Biochemist: The target is a ComGF family competence protein from Bacillus, and the binder is a nanobody of 113 residues.

Target sequence: MVYMFIAGTAVSMFHLFLSPAVNEDDIRPEEWTITAEQMLKECKEAEDIKVKNNGRVLELKNSLGDAVRYEPYRTLIRKRVNSKGHMPMLQHVKRVKFRLEDHHVIFDVIGLNGKKYRAAFPIYHSG

Starting nanobody: EVQLVESGGGVVQPGGSLRLSCVASRILDSTMVIAWYRQTPGNQRDWLATISGFGSTAYADSVKGRFTVSRDNAKNTVYLQMNSLRPEDTALYYCRDVFDGYWGQGTLVTVSS

Backbone model:
């Protein structure tokens, strides 16, 4: 390699082909986005929000009165409604942490590959 | 840890518009979530709007439809576009990284009736 970036187009395309970006242990970006946007919508609409199990569980009451729970299960984050069901939301998760901070729920995830992901969801309930 | 500096405050007439800027001390990337707040004397800070690292936005009911938050990662800047301003929008405006929790000095917006 003559220069890492002097032949931008050619080197960048070659680098993309050789990139290990596709990894079975990676959290898929589209799954992260969908999960975060779903949680954002539900946190905004929630009547009540609680963080349980030392930050591992997010529980909320939606506008229909349902208890919605986001929790770790094996290497997944799953959603359950009224203590029923198994809706996998995010795969390849090593660790999850929720916390309430000011006007937001903070959502931290470490993937199986060690990559860190963070999101914050505004809420009307101040902590 | 990131430092954020607010600017763009000033005096405007009711019905007017103003754009606030929030300049970050490091490159804005997908891990940073920026929120806008305002405070009037004697009151707690009120949350107004949040923009995620993915560009998703959320707004308090009091400003929905009038305020728009946006980000320009090339300039390390988040903007708050404020339209249809009312005298009750008079306040000190703050931006913050929701993960770090630090408050800047704010920028003053005055909407004179």
């Amino acid at each position: 390699m003559v220069y890492m970036f002097i032949a931008g187009t050619a080197v960048s395309m070659f680098h993309l082909f050789l990139s290990p970006a596709v990894n079975e242990d990676d959290i898929r970006p589209e799954e992260w986005t969908i999960t975060a946007e779903q949680m954002l919508k539900e946190c905004k609409e929630a009547e009540d929000i609680k963080v349980k199990n030392n930050g591992r569980v997010l529980e909320l009451k939606n506008s229909l009165g349902d208890a919605v729970r986001y929790e770790p299960y094996r290497t997944l984050i799953r959603k359950r409604v009224n203590s029923k069901g198994h809706m996998p939301m995010l795969q390849h998760v090593k660790r999850v942490k929720f916390r309430l901070e000011d006007h937001h729920v903070i959502f931290d995830v470490i993937g199986l590959n060690g990559k860190k992901y963070r999101a914050a969801f505004p809420i009307y309930h101040s902590g | 840890e990131v430092q954020l500096v607010e600017s763009g405050g000033g005096v405007v007439q009711p019905g007017g518009s103003l754009r606030l800027s929030c300049v970050a001390s490091r490159i804005l990337d997908s891990t940073m979530v920026i929120a806008w707040y305002r405070q009037t004397p004697g009151n707690q800070r009120d949350w107004l709007a949040t923009i995620s690292g993915f560009g998703s936005t959320a707004y308090a009911d009091s400003v929905k439809g009038r305020f728009t938050v946006s980000r320009d990662n090339a300039k390390n800047t988040v903007y708050l576009q404020m339209n249809s301003l009312r005298p009750e929008d008079t306040a000190l405006y703050y931006c913050r990284d929701v993960f770090d929790g630090y408050w800047g000095q704010g920028t003053l917006v005055t909407v004179s009736s």

How does this design sit on the target?

Structural biologist: All the structures and binding effects here come from computation, not measurement. Numbering runs sequentially along each chain, without an antibody scheme.

The nanobody's CDR3 lies against the target's strands, with V98 on H104 and A120, F99 on I106, R118, A119 and A120, and R96 in a salt bridge with the loop residue D102. From CDR1, V33 also touches target A120. In CDR2, T50 hydrogen-bonds to target H104, while A58 rests on target K44 and P122. From the framework, W47 meets target H103 and P122, D61 hydrogen-bonds to target Y124, and K64 sits near the like-charged target K44.

Biochemist: The first step is R96H/V98S, replacing the binder's partners for target D102, H104 and A120. What happens?

Structural biologist: The variant is predicted to bind much more weakly, so the start remains the working design. No reliable pose emerges. Histidine is shorter than arginine and mostly neutral, and serine offers less nonpolar surface than valine, so either substitution could be responsible.

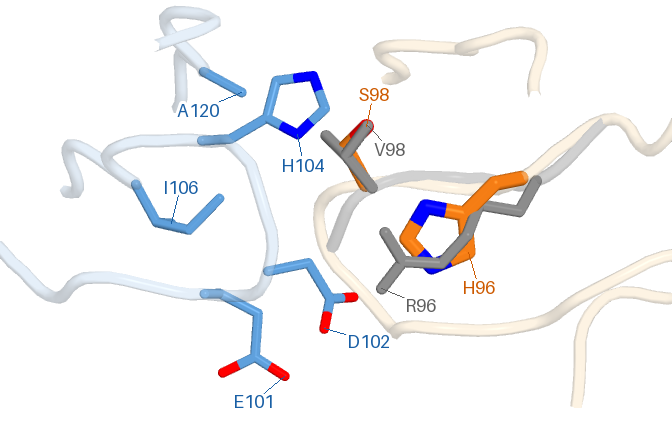
R96H/V98S is laid onto the earlier pose near target E101, D102, H104 and A120, with old side chains gray, new ones orange and target residues blue. The close-ups each come from a single predicted structure, whose polar contacts are dashed; the text follows the consensus of the predictions, so the two can differ.

Biochemist: What about F54H/Y59I in CDR2? F54 only grazes target W32 and T33, and Y59 has no lasting contact.

Structural biologist: This pair is predicted to bind more tightly and becomes the working design. H54 has no steady partner, and I59 just brushes target Y124. However, the pose shifts: binder Y37 gains a hydrogen bond to the target's D102 backbone, and binder D100 a salt bridge with R118. The benefit may come from that repositioning, though neither substitution can be credited alone.

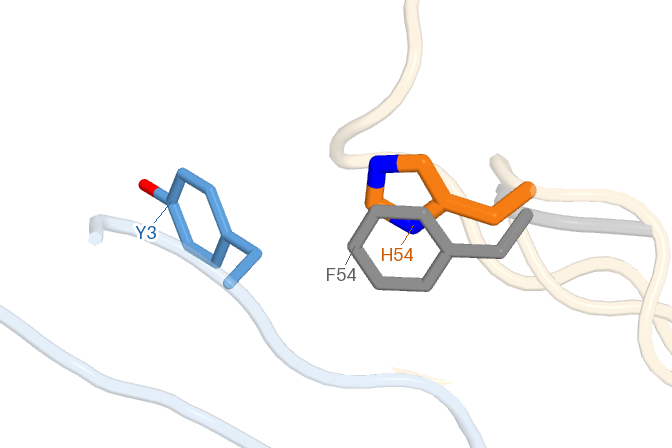
F54H is shown near target Y3, with the old binder laid onto the new pose.

Biochemist: In this pose, neither binder V33 nor S52 touches the target consistently. How does V33R/S52T fare?

Structural biologist: It is predicted to bind far more weakly and is set aside. Its placement is uncertain, and the old contacts offer no explanation. Possibly a long, charged arginine fits poorly beside the nonpolar surface around target A120.

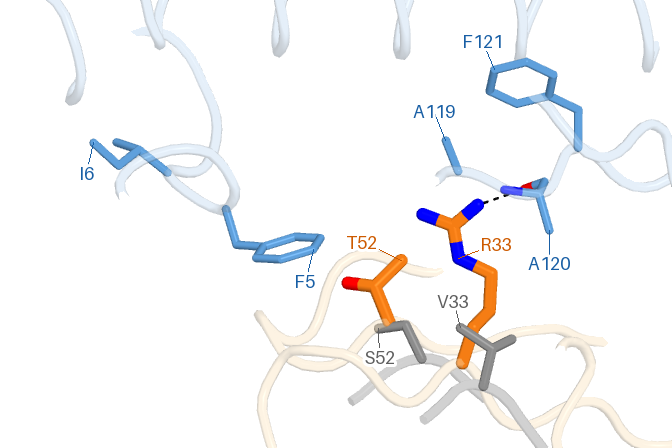
V33R/S52T is shown with target F5, I6, A119, A120 and F121.

Biochemist: Next is T50S/F99W. Binder T50 bonds to target H104 and touches P122, while F99 covers the patch formed by I106 and R118 through A120.

Structural biologist: Much weaker binding is predicted, so both old residues stay. The complex has no dependable arrangement. Tryptophan may be too large for the patch, while serine keeps threonine's hydroxyl but loses a methyl group that may help packing.

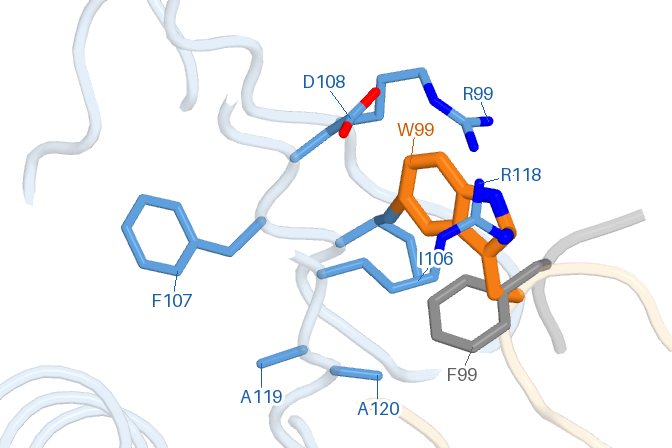
F99W is shown among target residues including I106, R118, A119 and A120.

Biochemist: And S52F alone, at that binder serine with no regular partner?

Structural biologist: Predicted binding is about the same, and the working design keeps S52. The phenylalanine does reach target P122, but an added contact need not bring a net gain.

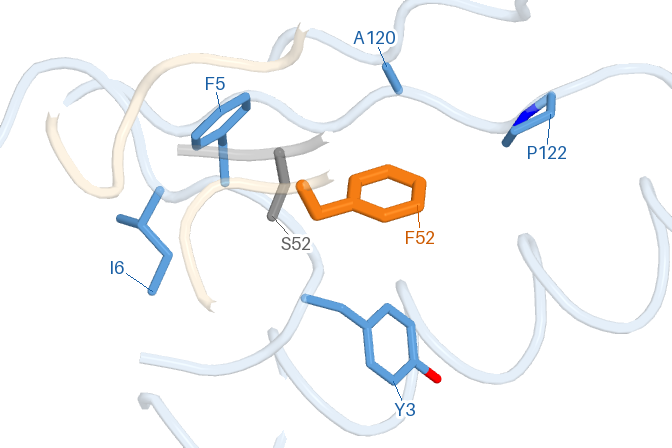
S52F is shown with target Y3, F5, I6, A120 and P122.

Biochemist: R96Y replaces the binder arginine that pairs with target D102. What follows?

Structural biologist: The nanobody is predicted to bind more weakly, so R96 stays. Tyrosine hydrogen-bonds to target E101, but the salt bridge goes, as does binder Y37's bond to the D102 backbone. This single substitution suggests that the acidic pair prefers a positive partner to a neutral hydrogen-bond donor.

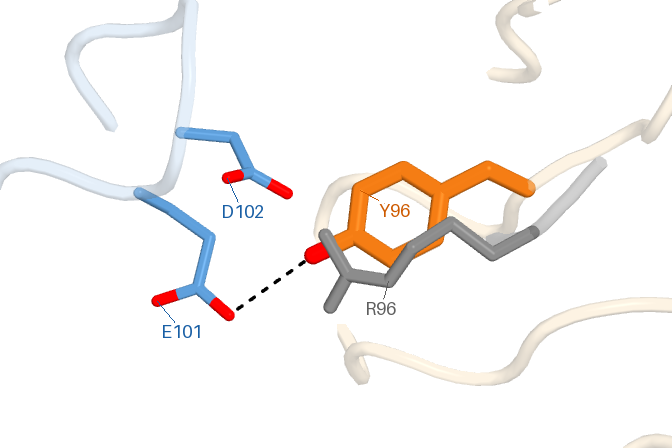
R96Y is shown beside target E101 and D102.

Biochemist: How about R96E/F99Y, changing that same arginine and the binder's ring over the I106 patch?

Structural biologist: That variant is predicted to bind much more weakly and is dropped. There is no trustworthy pose, but glutamate would plausibly repel target E101 and D102. Tyrosine's hydroxyl might also be costly to bury.

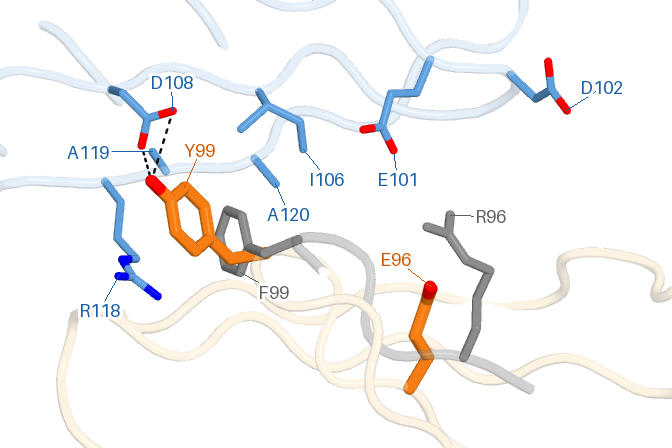
R96E/F99Y is shown with target residues including E101, D102, I106 and R118.

Biochemist: Then comes S30E/F99L. In CDR1, S30 has no stable contact, while binder F99 still covers the I106 patch.

Structural biologist: Together they are predicted to bind more tightly, and both are carried forward. E30 finds no steady partner. L99 keeps the ring's packing partners and adds a backbone hydrogen bond to target R118. Elsewhere, binder S56 meets target L40, T57 makes a backbone hydrogen bond to K44, and Y37 switches from the backbone of D102 to its side chain. Binder W47 leaves P122, and R96 trades D102 for E101. Leucine may let CDR3 settle closer to the strand, though E30 could contribute too.

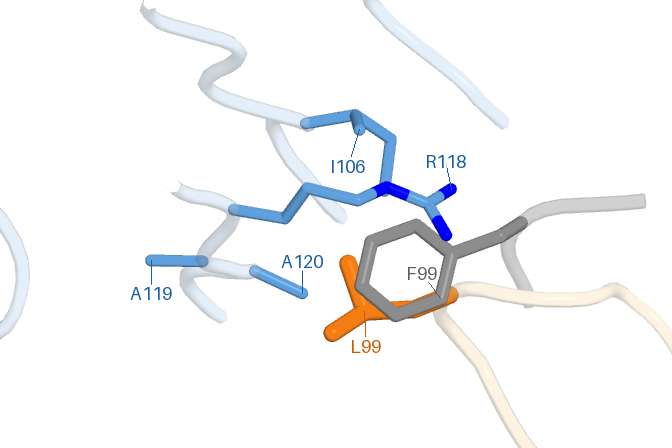
F99L is shown against target I106, R118, A119 and A120.

Biochemist: With binder S56 now resting on target L40, what does S56D do?

Structural biologist: It leaves predicted binding essentially unchanged, so serine stays. Aspartate still touches L40 but lies near target E37, also negative. Any repulsion seems small or offset.

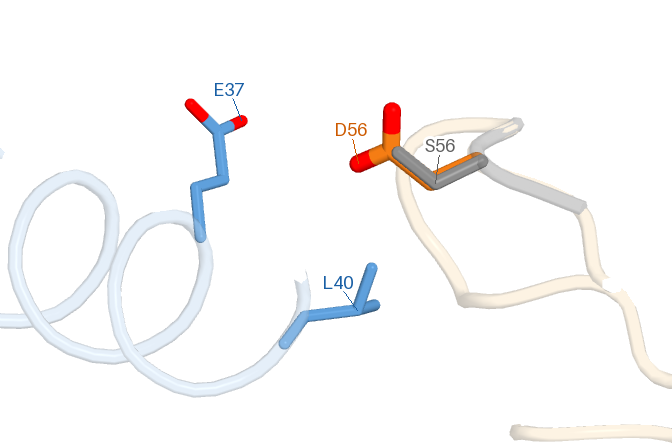
S56D is shown beside target E37 and L40.

Biochemist: R96G/D100I changes two CDR3 residues, which form salt bridges with target E101 and R118 respectively. What is the result?

Structural biologist: Binding is predicted to be far weaker, and neither substitution is kept. The nanobody cannot be placed with confidence. Losing both charge pairs is a likely cause, and glycine may also loosen the loop.

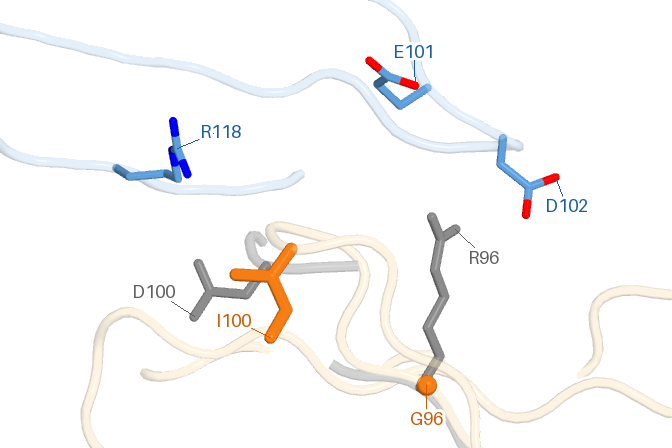
R96G/D100I is shown with target E101, D102 and R118.

Biochemist: What of T50E/S56R in CDR2? T50 contacts target H104 and P122, and S56 contacts L40.

Structural biologist: This combination is predicted to bind much more weakly, leaving the working design as it is. No clear binding mode appears. Glutamate may put a charge where only a small neutral residue fits, but the arginine's effect cannot be separated out.

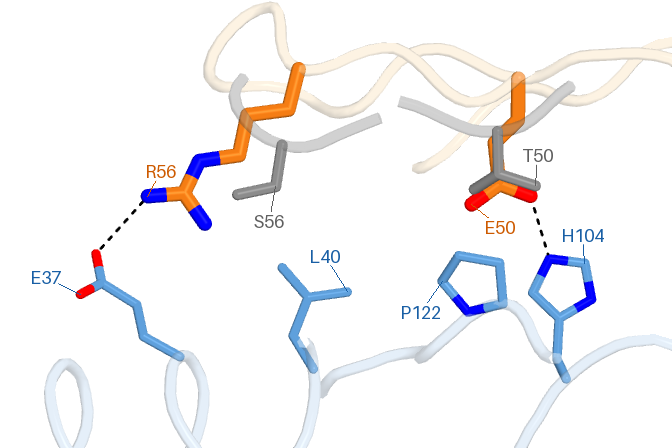
T50E/S56R is shown with target E37, L40, H104 and P122.

Biochemist: And R96G/L99N, replacing the binder's bridge to target E101 and its leucine on the I106 patch?

Structural biologist: The prediction is much weaker binding, so the pair is discarded. With the pose unresolved, I can only infer that glycine forfeits the charge pairing and that polar asparagine covers a nonpolar patch poorly.

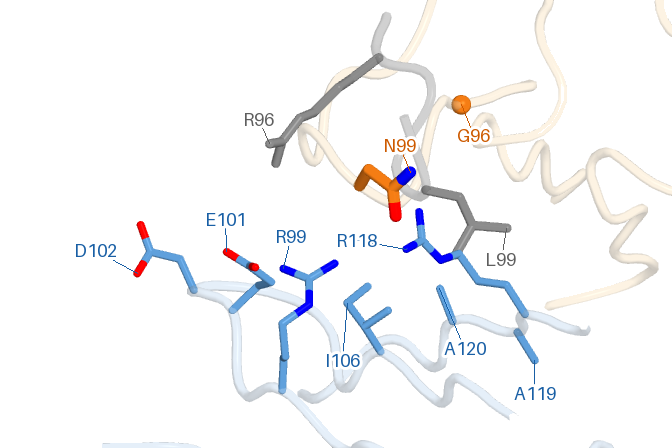
R96G/L99N is shown with target residues including E101, D102, I106 and R118.

Biochemist: S56G/L99I alters the binder serine on target L40 and the leucine on I106 and R118 through A120. How does it compare?

Structural biologist: It is predicted to bind far more weakly and is not adopted. G56 has no lasting contact. Binder I99 still touches target I106, R118 and A119 but loses A120, and its backbone hydrogen bond moves from R118 to the target's R99. Isoleucine branches nearer the backbone than leucine, which may reseat the loop, although glycine could share the blame.

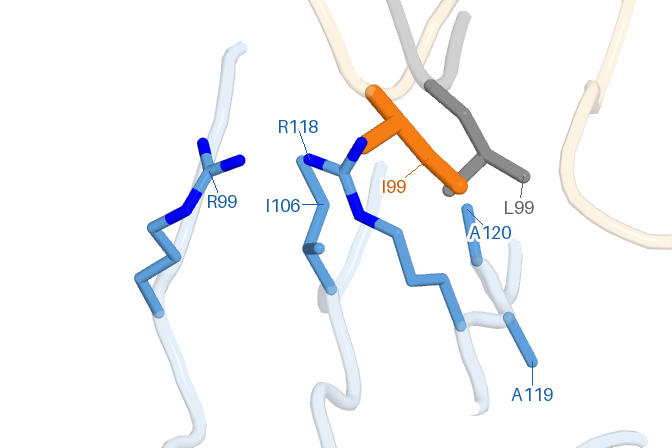
L99I is shown with target R99, I106, R118, A119 and A120.

Biochemist: Binder T57 makes a backbone hydrogen bond to target K44. What happens with T57P?

Structural biologist: The two versions are predicted to bind about equally, and T57 stays. Proline preserves that bond, presumably through its carbonyl. Binder S56 gains hydrogen bonds to K44 but leaves L40, changes that may cancel.

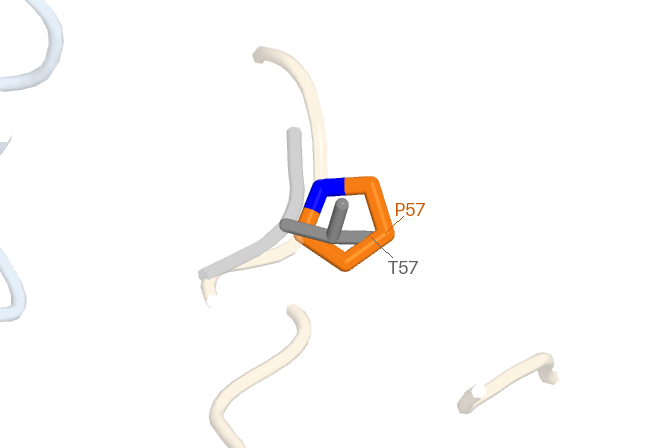
T57P is shown with no target residue close enough to be drawn.

Biochemist: What about T50W, at the binder threonine that bonds to target H104 and nestles against it and P122?

Structural biologist: With tryptophan, the nanobody is predicted to bind much more weakly, so threonine remains. No convincing pose is found. The large ring probably crowds this spot, and it removes the hydroxyl available for bonding to H104.

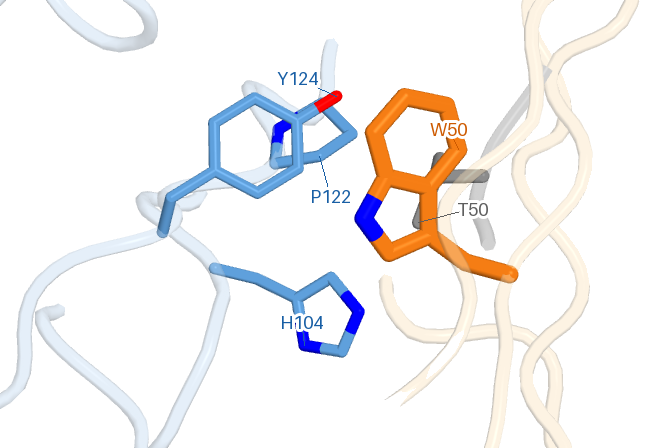
T50W is shown beside target H104, P122 and Y124.

Biochemist: In the working design, binder H54 lies against target E37. How does H54R do?

Structural biologist: It is predicted to bind more tightly and becomes the working design. Arginine lies along target T33 and E37 and forms a salt bridge with E37. Binder S56 gains a hydrogen bond to target K44, while A58 loses contact with that lysine. Arginine's reach and positive charge likely suit this acidic spot on the helix.

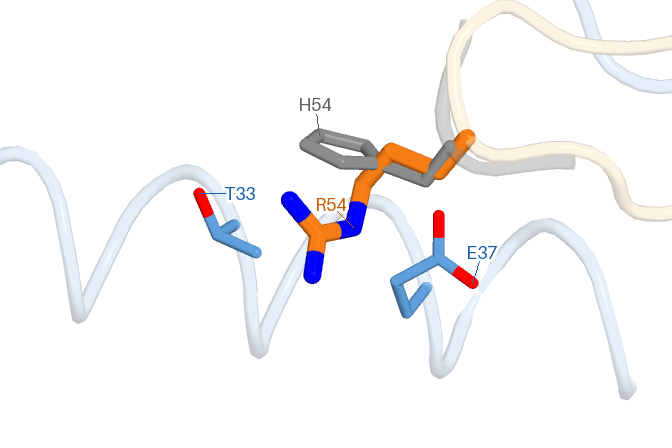
H54R is shown with target T33 and E37.

Biochemist: And R96N/L99F? Binder R96 pairs with target E101, and L99 covers the I106 patch with its backbone bond to R118.

Structural biologist: Far weaker binding is predicted, so neither is retained. N96 has no consistent partner, and F99 covers the patch without the backbone bond. Binder R54 also loses its packing against target T33 and E37, and S56 leaves L40. Phenylalanine is accommodated in earlier designs, so I suspect the lost arginine, but this step does not isolate it.

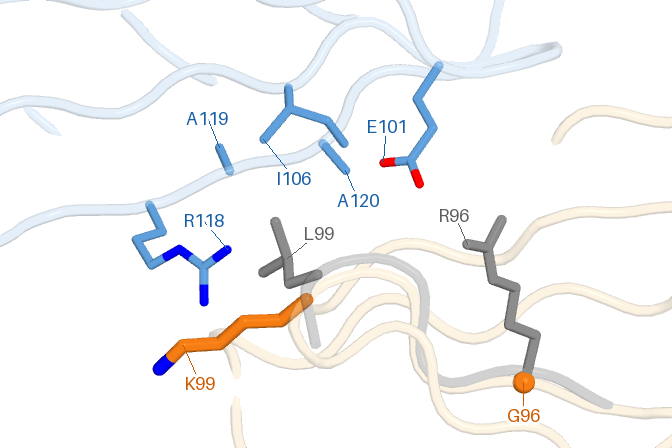
R96G/L99K is laid onto the earlier pose near target E101, I106, R118, A119 and A120.

Biochemist: Just before that pair in the order of steps comes R96G/L99K, made from the same working design and replacing the same partners of target E101 and the I106 patch. How does it fare?

Structural biologist: It is predicted to bind much more weakly and is dropped. Unlike R96N/L99F, it has no reliable pose. Besides the lost bridge to E101, lysine would bring a positive charge onto a nonpolar patch beside target R118, which is probably unfavorable.

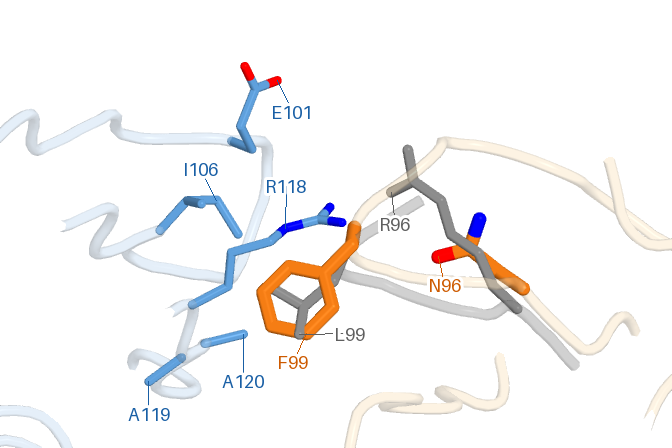
R96N/L99F is shown with target E101, I106, R118, A119 and A120.

Biochemist: Which design is best overall?

Structural biologist: The one carrying S30E/F54R/Y59I/F99L relative to the start. It is predicted to bind far more tightly than the starting nanobody, with a confidently modelled interface.

Final sequence: EVQLVESGGGVVQPGGSLRLSCVASRILDETMVIAWYRQTPGNQRDWLATISGRGSTAIADSVKGRFTVSRDNAKNTVYLQMNSLRPEDTALYYCRDVLDGYWGQGTLVTVSS

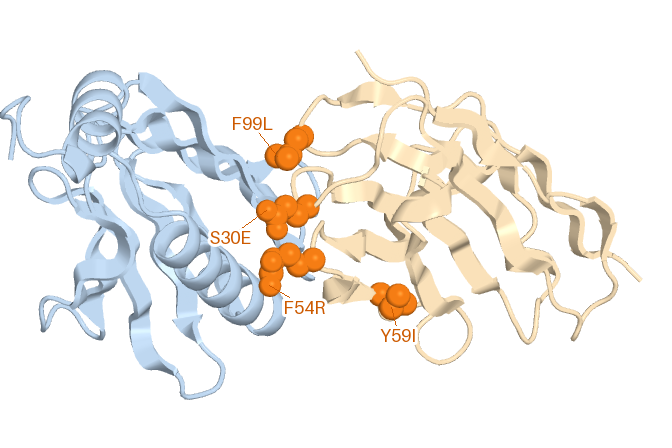
The whole final complex is shown with the target pale blue, the binder pale orange and side chains that differ from the start as orange spheres.

Biochemist: So what does this target want from a binder?

Structural biologist: The predictions favor a nonpolar center flanked by complementary charges. At the center, binder L99 covers target I106 and R118 through A120, with V33 on A120, V98 on H104, and the small, hydroxyl-bearing T50 bonded to H104. Around it, binder R96 pairs with target E101, D100 with R118, and R54 with E37. Hydrogen bonds from binder Y37 to D102, S56 and T57 to K44, and I59 to Y124 complete the rim.

Single substitutions most directly support arginine at binder positions 54 and 96 and avoiding bulk at 50, while 52, 56 and 57 tolerate some change without gain. The predictions disfavor every variant lacking R96, and those with tryptophan, isoleucine, or a polar or charged residue at 99, although the evidence at 99 comes entirely from paired substitutions.